Designing an antibody Fv against a Neobacillus thermonuclease family protein

The binder covers a surface where a helical face, mixing charged and nonpolar side chains, meets neighbouring strands and loops. The target is a thermonuclease family protein from Neobacillus, possibly a single domain of it. All structures and binding outcomes here come from computation, not measurement.

Target sequence: MGIHAKTNDWRCDHRSIDAACVSSSTKPYTRKSSRSTDRCCAPQSRDVIQKNVDSNPSDQVPVSLVETIDGDTLKVKYNRKTEAVGYLLVDTPESKKPGMCVQPYAKEAYFRNKQLLEGGKVTIEFEKGRMRDSYGRLLAYVYVDGKSVQETLLQEGFARVAYIMYPPYKYLRLFKEEENQAKKRKVNVWSRPNYVIDRGFEGCEP

Starting VH and VL sequences: VH: QVQLQQSGAELMKPGASVKISCKATGYTFTDYYMEWVKQRPGHGLEWIGEIDPEDGKTNYNEKFKGKATFTADTSSNTAYMQLSSLTSEDSAVYYCARFKRYSLNAVQYWGQGTSVTVSS VL: DIKMTQSPSSMYASLGERVTITCKASQDISFKLSWFQQKPGKSPKTLIYRAFILKDGVPSRFSGSGSGQDYSLTISSLEYEDMGIYYCLQHKSNTSTFGSGTKLEIK

Predicted starting complex, target first:
């Protein structure tokens, strides 16, 4: 991710129009055959053991881990499909993009993400409104045995708060405060002066 | 539609024991801790302790060890608190409440309360 | 065991006034703090958890702030329905602790 200083703002998806789940359906959805199920975020209604009946925390739906991609991305089975999941509100250093250098802590962030995800049962939670980015990837909060992966990565200094495109976000204030604590303790990415900036991570491994 | 329905008011004599129930509906009982809270008239809320219905593990406020005993029956989705050796200081409203540990770390649902009156 | 010191114990405020209630923990509780409201004869109602997160259905005039040992609940513009007793609760340790409560009355 090479960001020119003149852009000041690398929110590449601020030109994205993914405002509503219902209007961005890949299938023509013009019939009124089953109005009771707008399936953007709803679990299968007939499987009561998978039904989340708690309005807030029970919006966590189980998924099966397929692969850890990098520090802030994974693949899961969701609704019987393999889906890429991008982590809401966090950004980790990049290591594997063709034509780009390896950013310090990119491999460590990947390894920590992988370790967390393989340690238990993975669930995801969507933010209100948008479920997918402009590339069709799921956008979610990710949990293992109920513990937030985003919070762990922020607390351990492997991530920065990022991608604040369409507030409000349920966990934004909490994530920013946890980021600030990691920053004050100078852990990992925060141990490198001027490395974490508003637009990402500024530098390459030697 | 999470509901925590507690058993009715109890009028007890000193030295007796009482068992209060908290029946949970609308969620997976074993996925959440059940908290127990005391409130005496004119006093604030006081945490008694909690039970994990999945494995029966408990945590007690030291003040209530020997006074309160928690159990959970997963076949009926009901948590219980027994108070022993009742005194007038045990006269209070007792609440159950559902707690999700870790990322949520919150109590979000409360029972309606059970009044226990201990009279000599 | 983590002690919670809540202040004030009671207060009077006018409609539309900004109200702030504080809780201080005896040690760092890392945002593991909830705020509750209790009206006479009713069960407590959760307002805020994880120091900052409003429970669904709670009006946006309520907000939480703080870090470490020091936390606050703010009502940006007091409404008549906000009368009641407010409590904080820490869940950092395996044993939880309520603050002593703040009675809020409208004058």
């Amino acid at each position: 991710m090479g960001i020119h200083a003149k852009t000041n703002d690398w929110r590449c998806d601020h030109r994205s129009i993914d405002a509503a789940c219902v209007s961005s359906s890949t299938k023509p959805y013009t019939r009124k055959s089953s109005r009771s199920t707008d399936r953007c975020c709803a679990p299968q209604s007939r499987d009561v053991i998978q039904k989340n009946v708690d309005s807030n925390p029970s919006d966590q739906v189980p998924v099966s881990l397929v692969e850890t991609i990098d520090g802030d991305t994974l693949k899961v089975k969701y609704n019987r499909k393999t889906e890429a999941v991008g982590y809401l509100l966090v950004d980790t250093p990049e290591s594997k993009k063709p034509g780009m250098c390896v950013q310090p802590y990119a491999k460590e962030a990947y390894f920590r993400n992988k370790q967390l995800l393989e340690g238990g049962k993975v669930t995801i939670e969507f933010e209100k409104g948008r479920m997918r980015d402009s590339y069709g990837r799921l956008l979610a909060y990710v949990y293992v045995d109920g513990k937030s992966v985003q919070e762990t990565l922020l607390q351990e200094g492997f991530a920065r708060v990022a991608y604040i495109m369409y507030p409000p976000y349920k966990y934004l204030r909490l994530f920013k405060e946890e980021e600030n604590q990691a920053k004050k303790r100078k852990v990992n990415v925060w141990s490198r002066p001027n490395y974490v900036i508003d637009r990402g991570f500024e530098g390459c491994e030697p | 539609q999470v509901q925590l329905q507690q058993s009715g008011a109890e009028l007890m004599k000193p030295g007796a024991s009482v068992k209060i129930s908290c029946k949970a509906t609308g969620y997976t009982f074993t996925d959440y801790y059940m908290e127990w809270v005391k409130q005496r008239p004119g006093h604030g809320l006081e945490w008694i302790g909690e039970i994990d219905p999945e494995d029966g593990k408990t945590n007690y406020n030291e003040k209530f060890k020997g006074k309160a005993t928690f159990t959970a029956d997963t076949s009926s989705n009901t948590a219980y608190m027994q108070l022993s050796s009742l005194t007038s200081e045990d006269s209070a409203v007792y609440y159950c409440a559902r707690f999700k540990r870790y990322s949520l770390n919150a109590v979000q649902y409360w029972g309606q309360g059970t009044s226990v009156t201990v009279s000599s | 065991d983590i002690k919670m010191t809540q202040s004030p114990s009671s207060m009077y405020a006018s409609l539309g006034e900004r109200v702030t209630i504080t809780c201080k923990a005896s040690q760092d509780i890392s945002f593991k703090l909830s705020w509750f409201q209790q009206k006479p004869g009713k069960s407590p109602k959760t307002l805020i958890y994880r120091a900052f997160i409003l429970k669904d259905g709670v009006p946006s005039r309520f907000s939480g702030s703080g870090s470490g040992q020091d936390y606050s609940l703010t009502i940006s513009s007091l409404e008549y329905e906000d009368m009641g007793i407010y409590y904080c609760l820490q869940h950092k340790s395996n044993t939880s602790t309520f603050g002593s409560g703040t009675k809020l009355e409208i004058k």

Numbering runs sequentially along each chain, without an antibody scheme. Binder residues are marked VH or VL, and unmarked residues belong to the target. The starting design is the initial lead.

Trial 1 changes S to Y at VH position 103, L to T at VH position 104 and R to W at VL position 50. VH S103 hydrogen-bonds to the G146 backbone and lies against K147 and S148, VH L104 touches P57, and VL R50 forms salt bridges with E151 and E178 while resting on L174. Owing to these replacements, the predicted complex weakens greatly. No reliable pose emerges. Tryptophan cannot pair with the glutamates as arginine does, and tyrosine may crowd the G146 loop, but the effects cannot be separated.

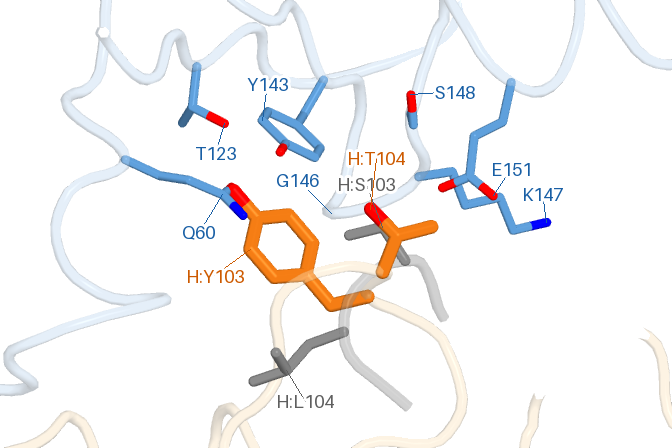
VH S103Y and L104T are laid onto the earlier pose near Y143, G146 and K147, with old side chains gray, new ones orange and target residues blue. In every panel, a dashed line is a polar contact in that particular model; the text counts only contacts that most of the models share.

Trial 2 changes G to A at VH position 26, which has no steady contact, and F to R at VL position 52, which lies against R173, L174 and E177. For this variant, predicted binding deteriorates sharply. The binder cannot be placed with confidence. A plausible cause is that arginine removes nonpolar cover from L174 and brings positive charge near R173.

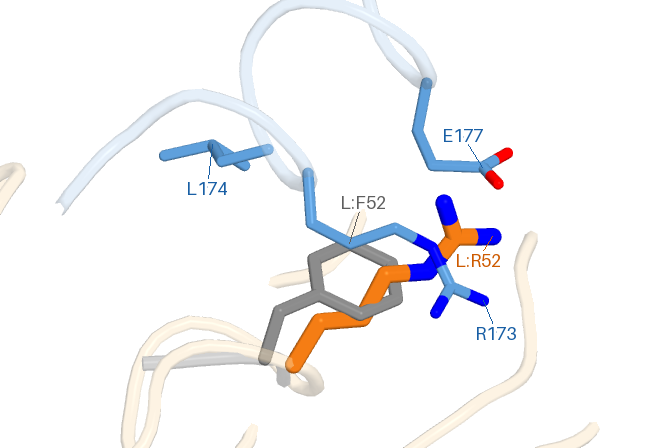
VL F52R is laid onto the earlier pose beside R173, L174 and E177.

Trial 3 changes T to I at VH position 28 and S to H at VL position 96, neither in lasting contact with the target. The binder bearing both is predicted to outperform the starting design and becomes the current lead. Neither new residue makes a steady contact, so direct interactions do not explain the gain. The pose is different, however, with VH L104 now sitting against Y143, S148, E151, Y171 and F175.

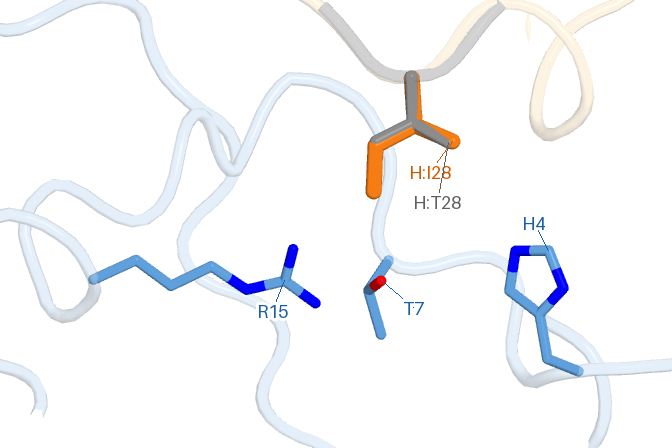
VH T28I is shown with H4, T7 and R15, the old binder laid onto the new pose.

Trial 4 changes S to R at VH position 103, now hydrogen-bonded to Q60, and F to V at VL position 52, still against R173, L174 and E177. This variant is predicted to bind the target far worse. It yields no dependable pose. Arginine may be too long for the serine's place, and valine too short to cover the helix; either could be responsible.

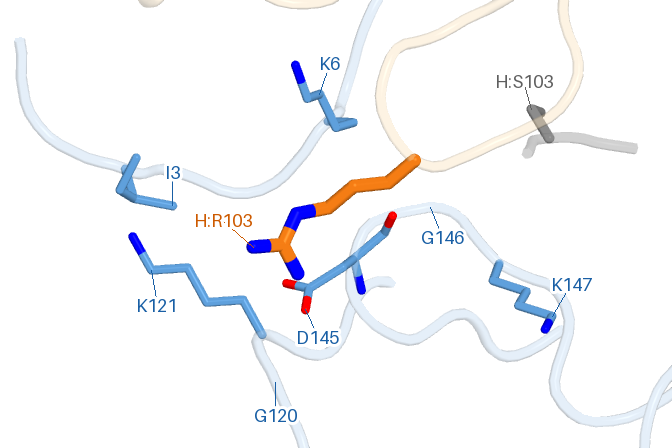
VH S103R is laid onto the earlier pose near K121, D145, G146 and K147.

Trial 5 changes E to S at VH position 54, which has no regular partner, and R to Y at VL position 50, the partner of E151 and E178. The pair severely compromises predicted affinity. Again no credible pose forms. Both aromatic replacements of VL R50 accompany this result, suggesting that the glutamates need a positive charge opposite them.

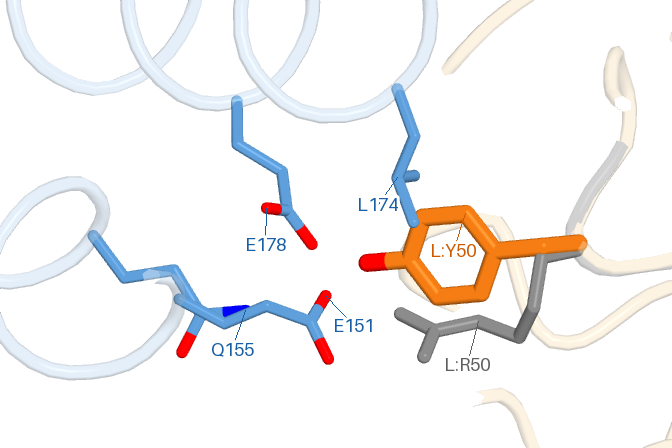
VL R50Y is laid onto the earlier pose among E151, Q155, L174 and E178.

Trial 6 changes three VH residues: D to S at position 31, E to S at position 54 and K to R at position 100. VH D31 grazes K6, T7 and N8, VH E54 has no steady contact, and VH K100 brushes Q60. This set is expected to weaken binding. The pose differs, neither serine engages the target, and VH R100 still only brushes Q60, leaving the cause unclear. Since a pose survives with VH S54, the VL replacement looks the likelier source of the collapse in trial 5.

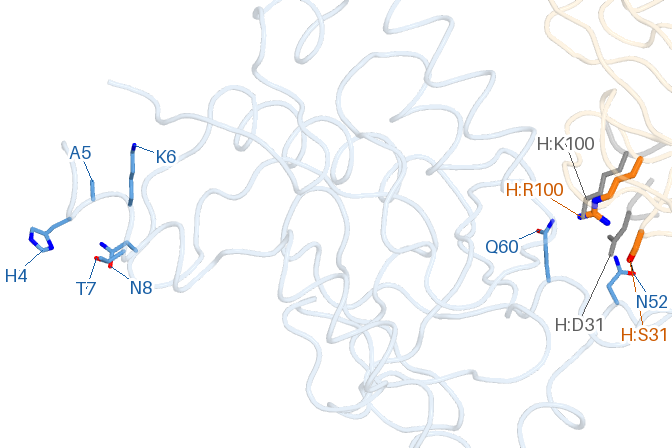
VH K100R and D31S are shown with K6, T7, N8 and Q60.

Trial 7 changes G to Y at VH position 26, D to Q at VH position 31 and L to Y at VH position 104. The glycine makes no contact, the aspartate skims K6, T7 and N8, and the leucine nestles against Y143, S148, E151, Y171 and F175. With these replacements, the modelled complex becomes much weaker. In a different pose, VH Y26 and VH Q31 find no steady partner, while VH Y104 keeps Y143, S148 and E151 but loses Y171 and F175. A long, flat ring probably fits this aromatic-lined site less well than leucine.

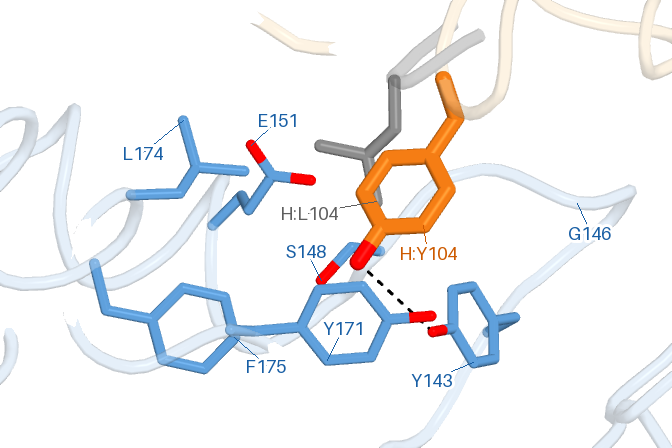
VH L104Y is shown with Y143, S148, E151, Y171 and F175.

Trial 8 changes T to G at VH position 30, which lightly touches K6, and Y to F at VH position 32, which rests on D9 and hydrogen-bonds to its backbone. For this variant, computed binding deteriorates. The pose shifts and both positions lose contact, although VH Y102 picks up G146. Phenylalanine lacks the hydrogen-bonding hydroxyl, which may matter, and glycine may also loosen the loop.

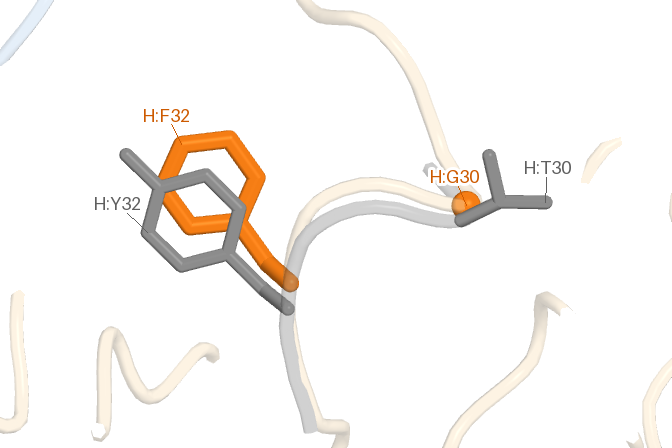
VH Y32F and T30G are shown with the old binder laid onto the new pose and no target residue near enough to draw.

Trial 9 changes D to N at VH position 31, at the fringe of K6, T7 and N8, and Y to S at VH position 33, which has no stable contact. The binder bearing them outperforms the current lead in the prediction and takes its place. The pose shifts: VH N31 grazes Q60, VH S33 stays unengaged, and VH Y32 gains a hydrogen bond to D59. The benefit may come from repositioning that tyrosine, but neither replacement can be credited alone.

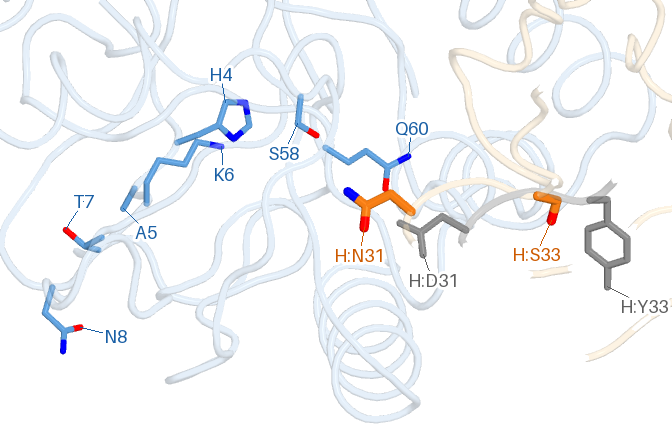
VH D31N and Y33S are shown with K6, T7, N8, S58 and Q60.

Trial 10 changes Y to H at VH position 32, the partner of D59, and K to G at VH position 100, which now leans on Q60. This variant is predicted to bind the target less well than the current lead. VH H32 hydrogen-bonds to D54 instead, and VH G100 loses Q60. Nearby, VH Y102 trades K147 for G146 and VH L104 loses Y141. The new hydrogen bond apparently does not repay these losses, and glycine may leave CDR-H3 less well supported.

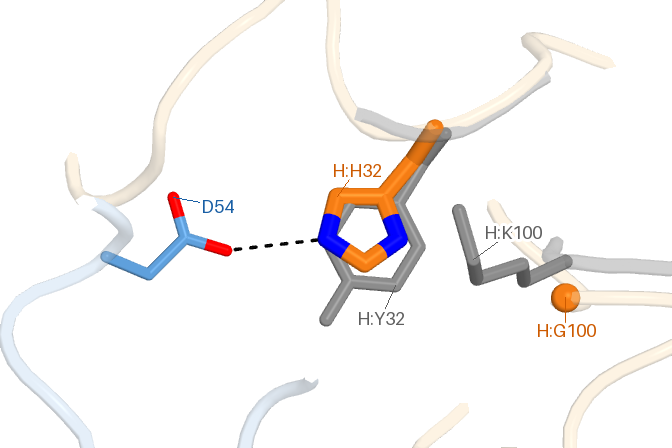
VH Y32H and K100G are shown with D54, the old binder laid onto the new pose.

Trial 11 changes S to H at VH position 103, L to I at VH position 104 and F to W at VL position 31. The serine just reaches Q60, Y143 and G146, the leucine contacts Y141, Y143, S148, E151, Y171 and F175, and the phenylalanine covers L174, E177, E178 and Q181. These replacements heavily compromise computed affinity. In a shifted pose, VH H103 hydrogen-bonds to Y143, Y171 and the G146 backbone, and VL W31 keeps the old partners. VH I104, however, retains only Y171, and VH Y102 slips from K147 to G146. Histidine may displace its neighbour, or isoleucine may branch too near the backbone to fit. Extra hydrogen bonds need not make up for lost packing.

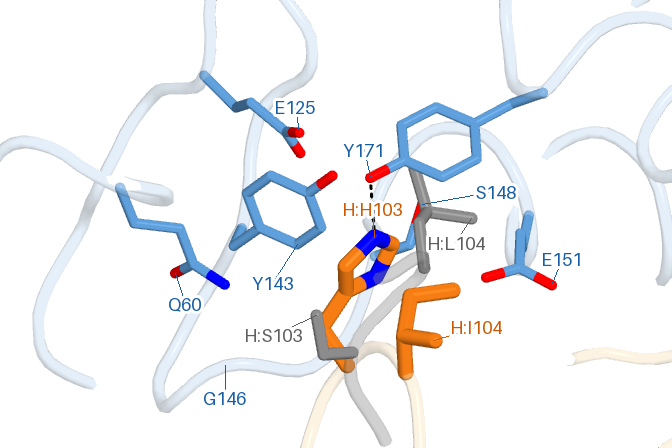
VH L104I and S103H are shown with Y143, G146, S148, E151 and Y171.

Trial 12 changes R to K at VH position 101, Y to F at VH position 102 and Q to M at VH position 108. The arginine brushes G146, the tyrosine lies on K147, and the glutamine no longer has a steady contact. This set is expected to strengthen binding, and the variant becomes the current lead. VH F102 stays on K147, VH K101 and VH M108 have no lasting partners, and VH L104 gains a backbone hydrogen bond to Y143. CDR-H3 may settle more favorably, though the responsible replacement is unknown.

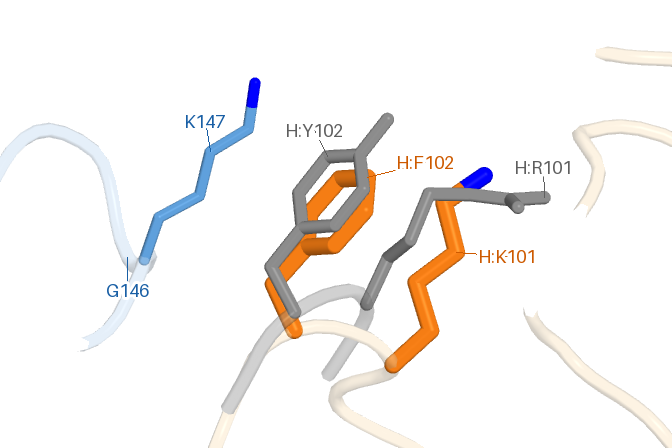
VH Y102F and R101K are shown beside G146 and K147.

Trial 13 changes R to Q at VH position 98, which has no steady contact, and F to L at VL position 52, against R173, L174 and E177. After these replacements, the predicted complex holds about as well as before, and the current lead stays. VH Q98 remains unengaged. VL L52 keeps the same partners and adds a backbone hydrogen bond to R173, while VL I53 gains L174. Considered alongside the arginine and valine variants, this suggests that a sufficiently large nonpolar side chain matters more than a ring.

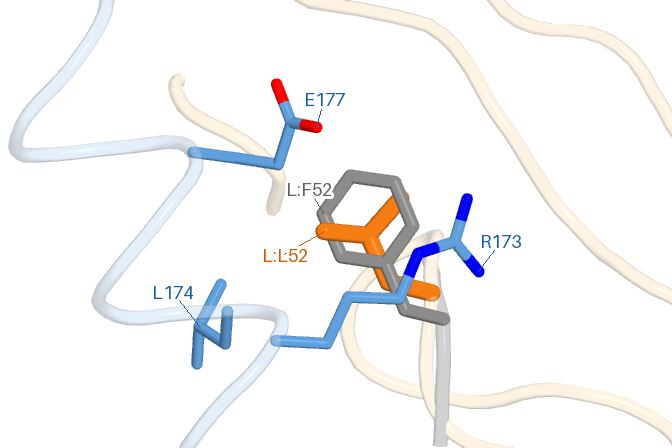
VL F52L is shown against R173, L174 and E177.

Trial 14 changes S to T at VH position 33, which has no regular partner, and F to Y at VH position 102, which rests on K147. For this variant, predicted binding persists essentially unchanged, so the current lead is kept. VH T33 makes no steady contact and VH Y102 lies on K147. Either ring seems to suit the lysine's hydrocarbon stem, making removal of the hydroxyl an unlikely sole explanation for the gain in trial 12.

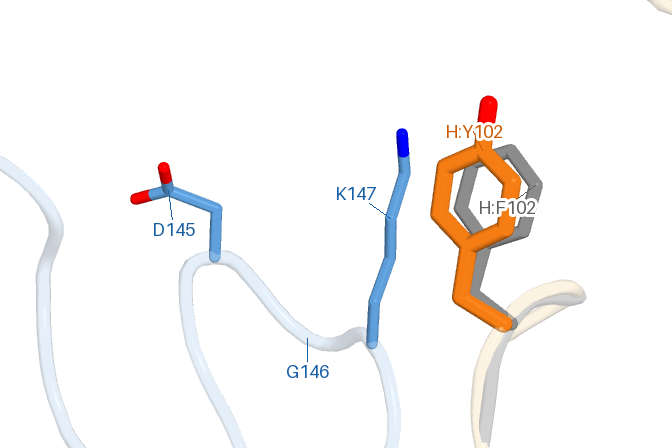
VH F102Y is shown near D145, G146 and K147.

The best design overall comes from trial 12 and is predicted to bind far better than the start, with a confidently modelled interface. It carries VH I28, N31, S33, K101, F102 and M108, together with VL H96.

Final VH and VL sequences: VH: QVQLQQSGAELMKPGASVKISCKATGYIFTNYSMEWVKQRPGHGLEWIGEIDPEDGKTNYNEKFKGKATFTADTSSNTAYMQLSSLTSEDSAVYYCARFKKFSLNAVMYWGQGTSVTVSS VL: DIKMTQSPSSMYASLGERVTITCKASQDISFKLSWFQQKPGKSPKTLIYRAFILKDGVPSRFSGSGSGQDYSLTISSLEYEDMGIYYCLQHKSNTHTFGSGTKLEIK

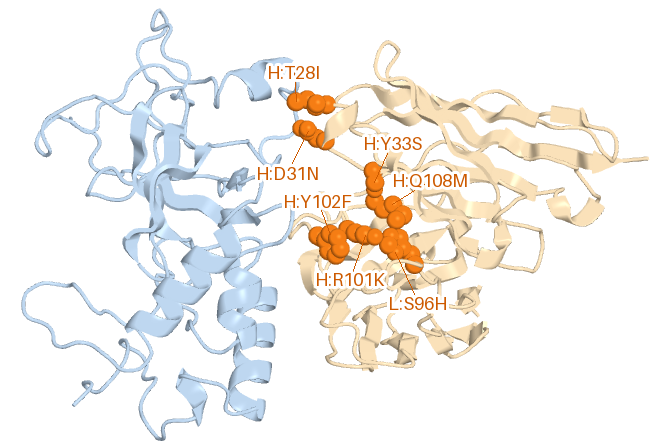
The whole final complex has the target pale blue, the binder pale orange and the side chains that differ from the start as orange spheres.

Because every trial combines replacements, single-position preferences remain inferences. The predictions favor leucine at VH position 104, set among Y141, Y143, S148, E151, Y171 and F175, with a small serine at VH position 103 and either phenylalanine or tyrosine at VH position 102 over K147. Along the helical face they favor VL R50 pairing with E151 and E178, VL F31 covering L174 and its neighbours, phenylalanine or leucine at VL position 52, and VL I53 against Y171. At the edges, VH Y32 hydrogen-bonds to D59 and VH E54 forms a salt bridge with K121.

The predictions argue against enlarging VH S103, reshaping VH L104, exchanging VL R50 for a neutral ring, putting arginine or valine at VL position 52, or giving up VH Y32. The predicted gains come with replacements that mostly make little contact themselves, so the favored approach is to preserve the central side chains and vary the residues around them.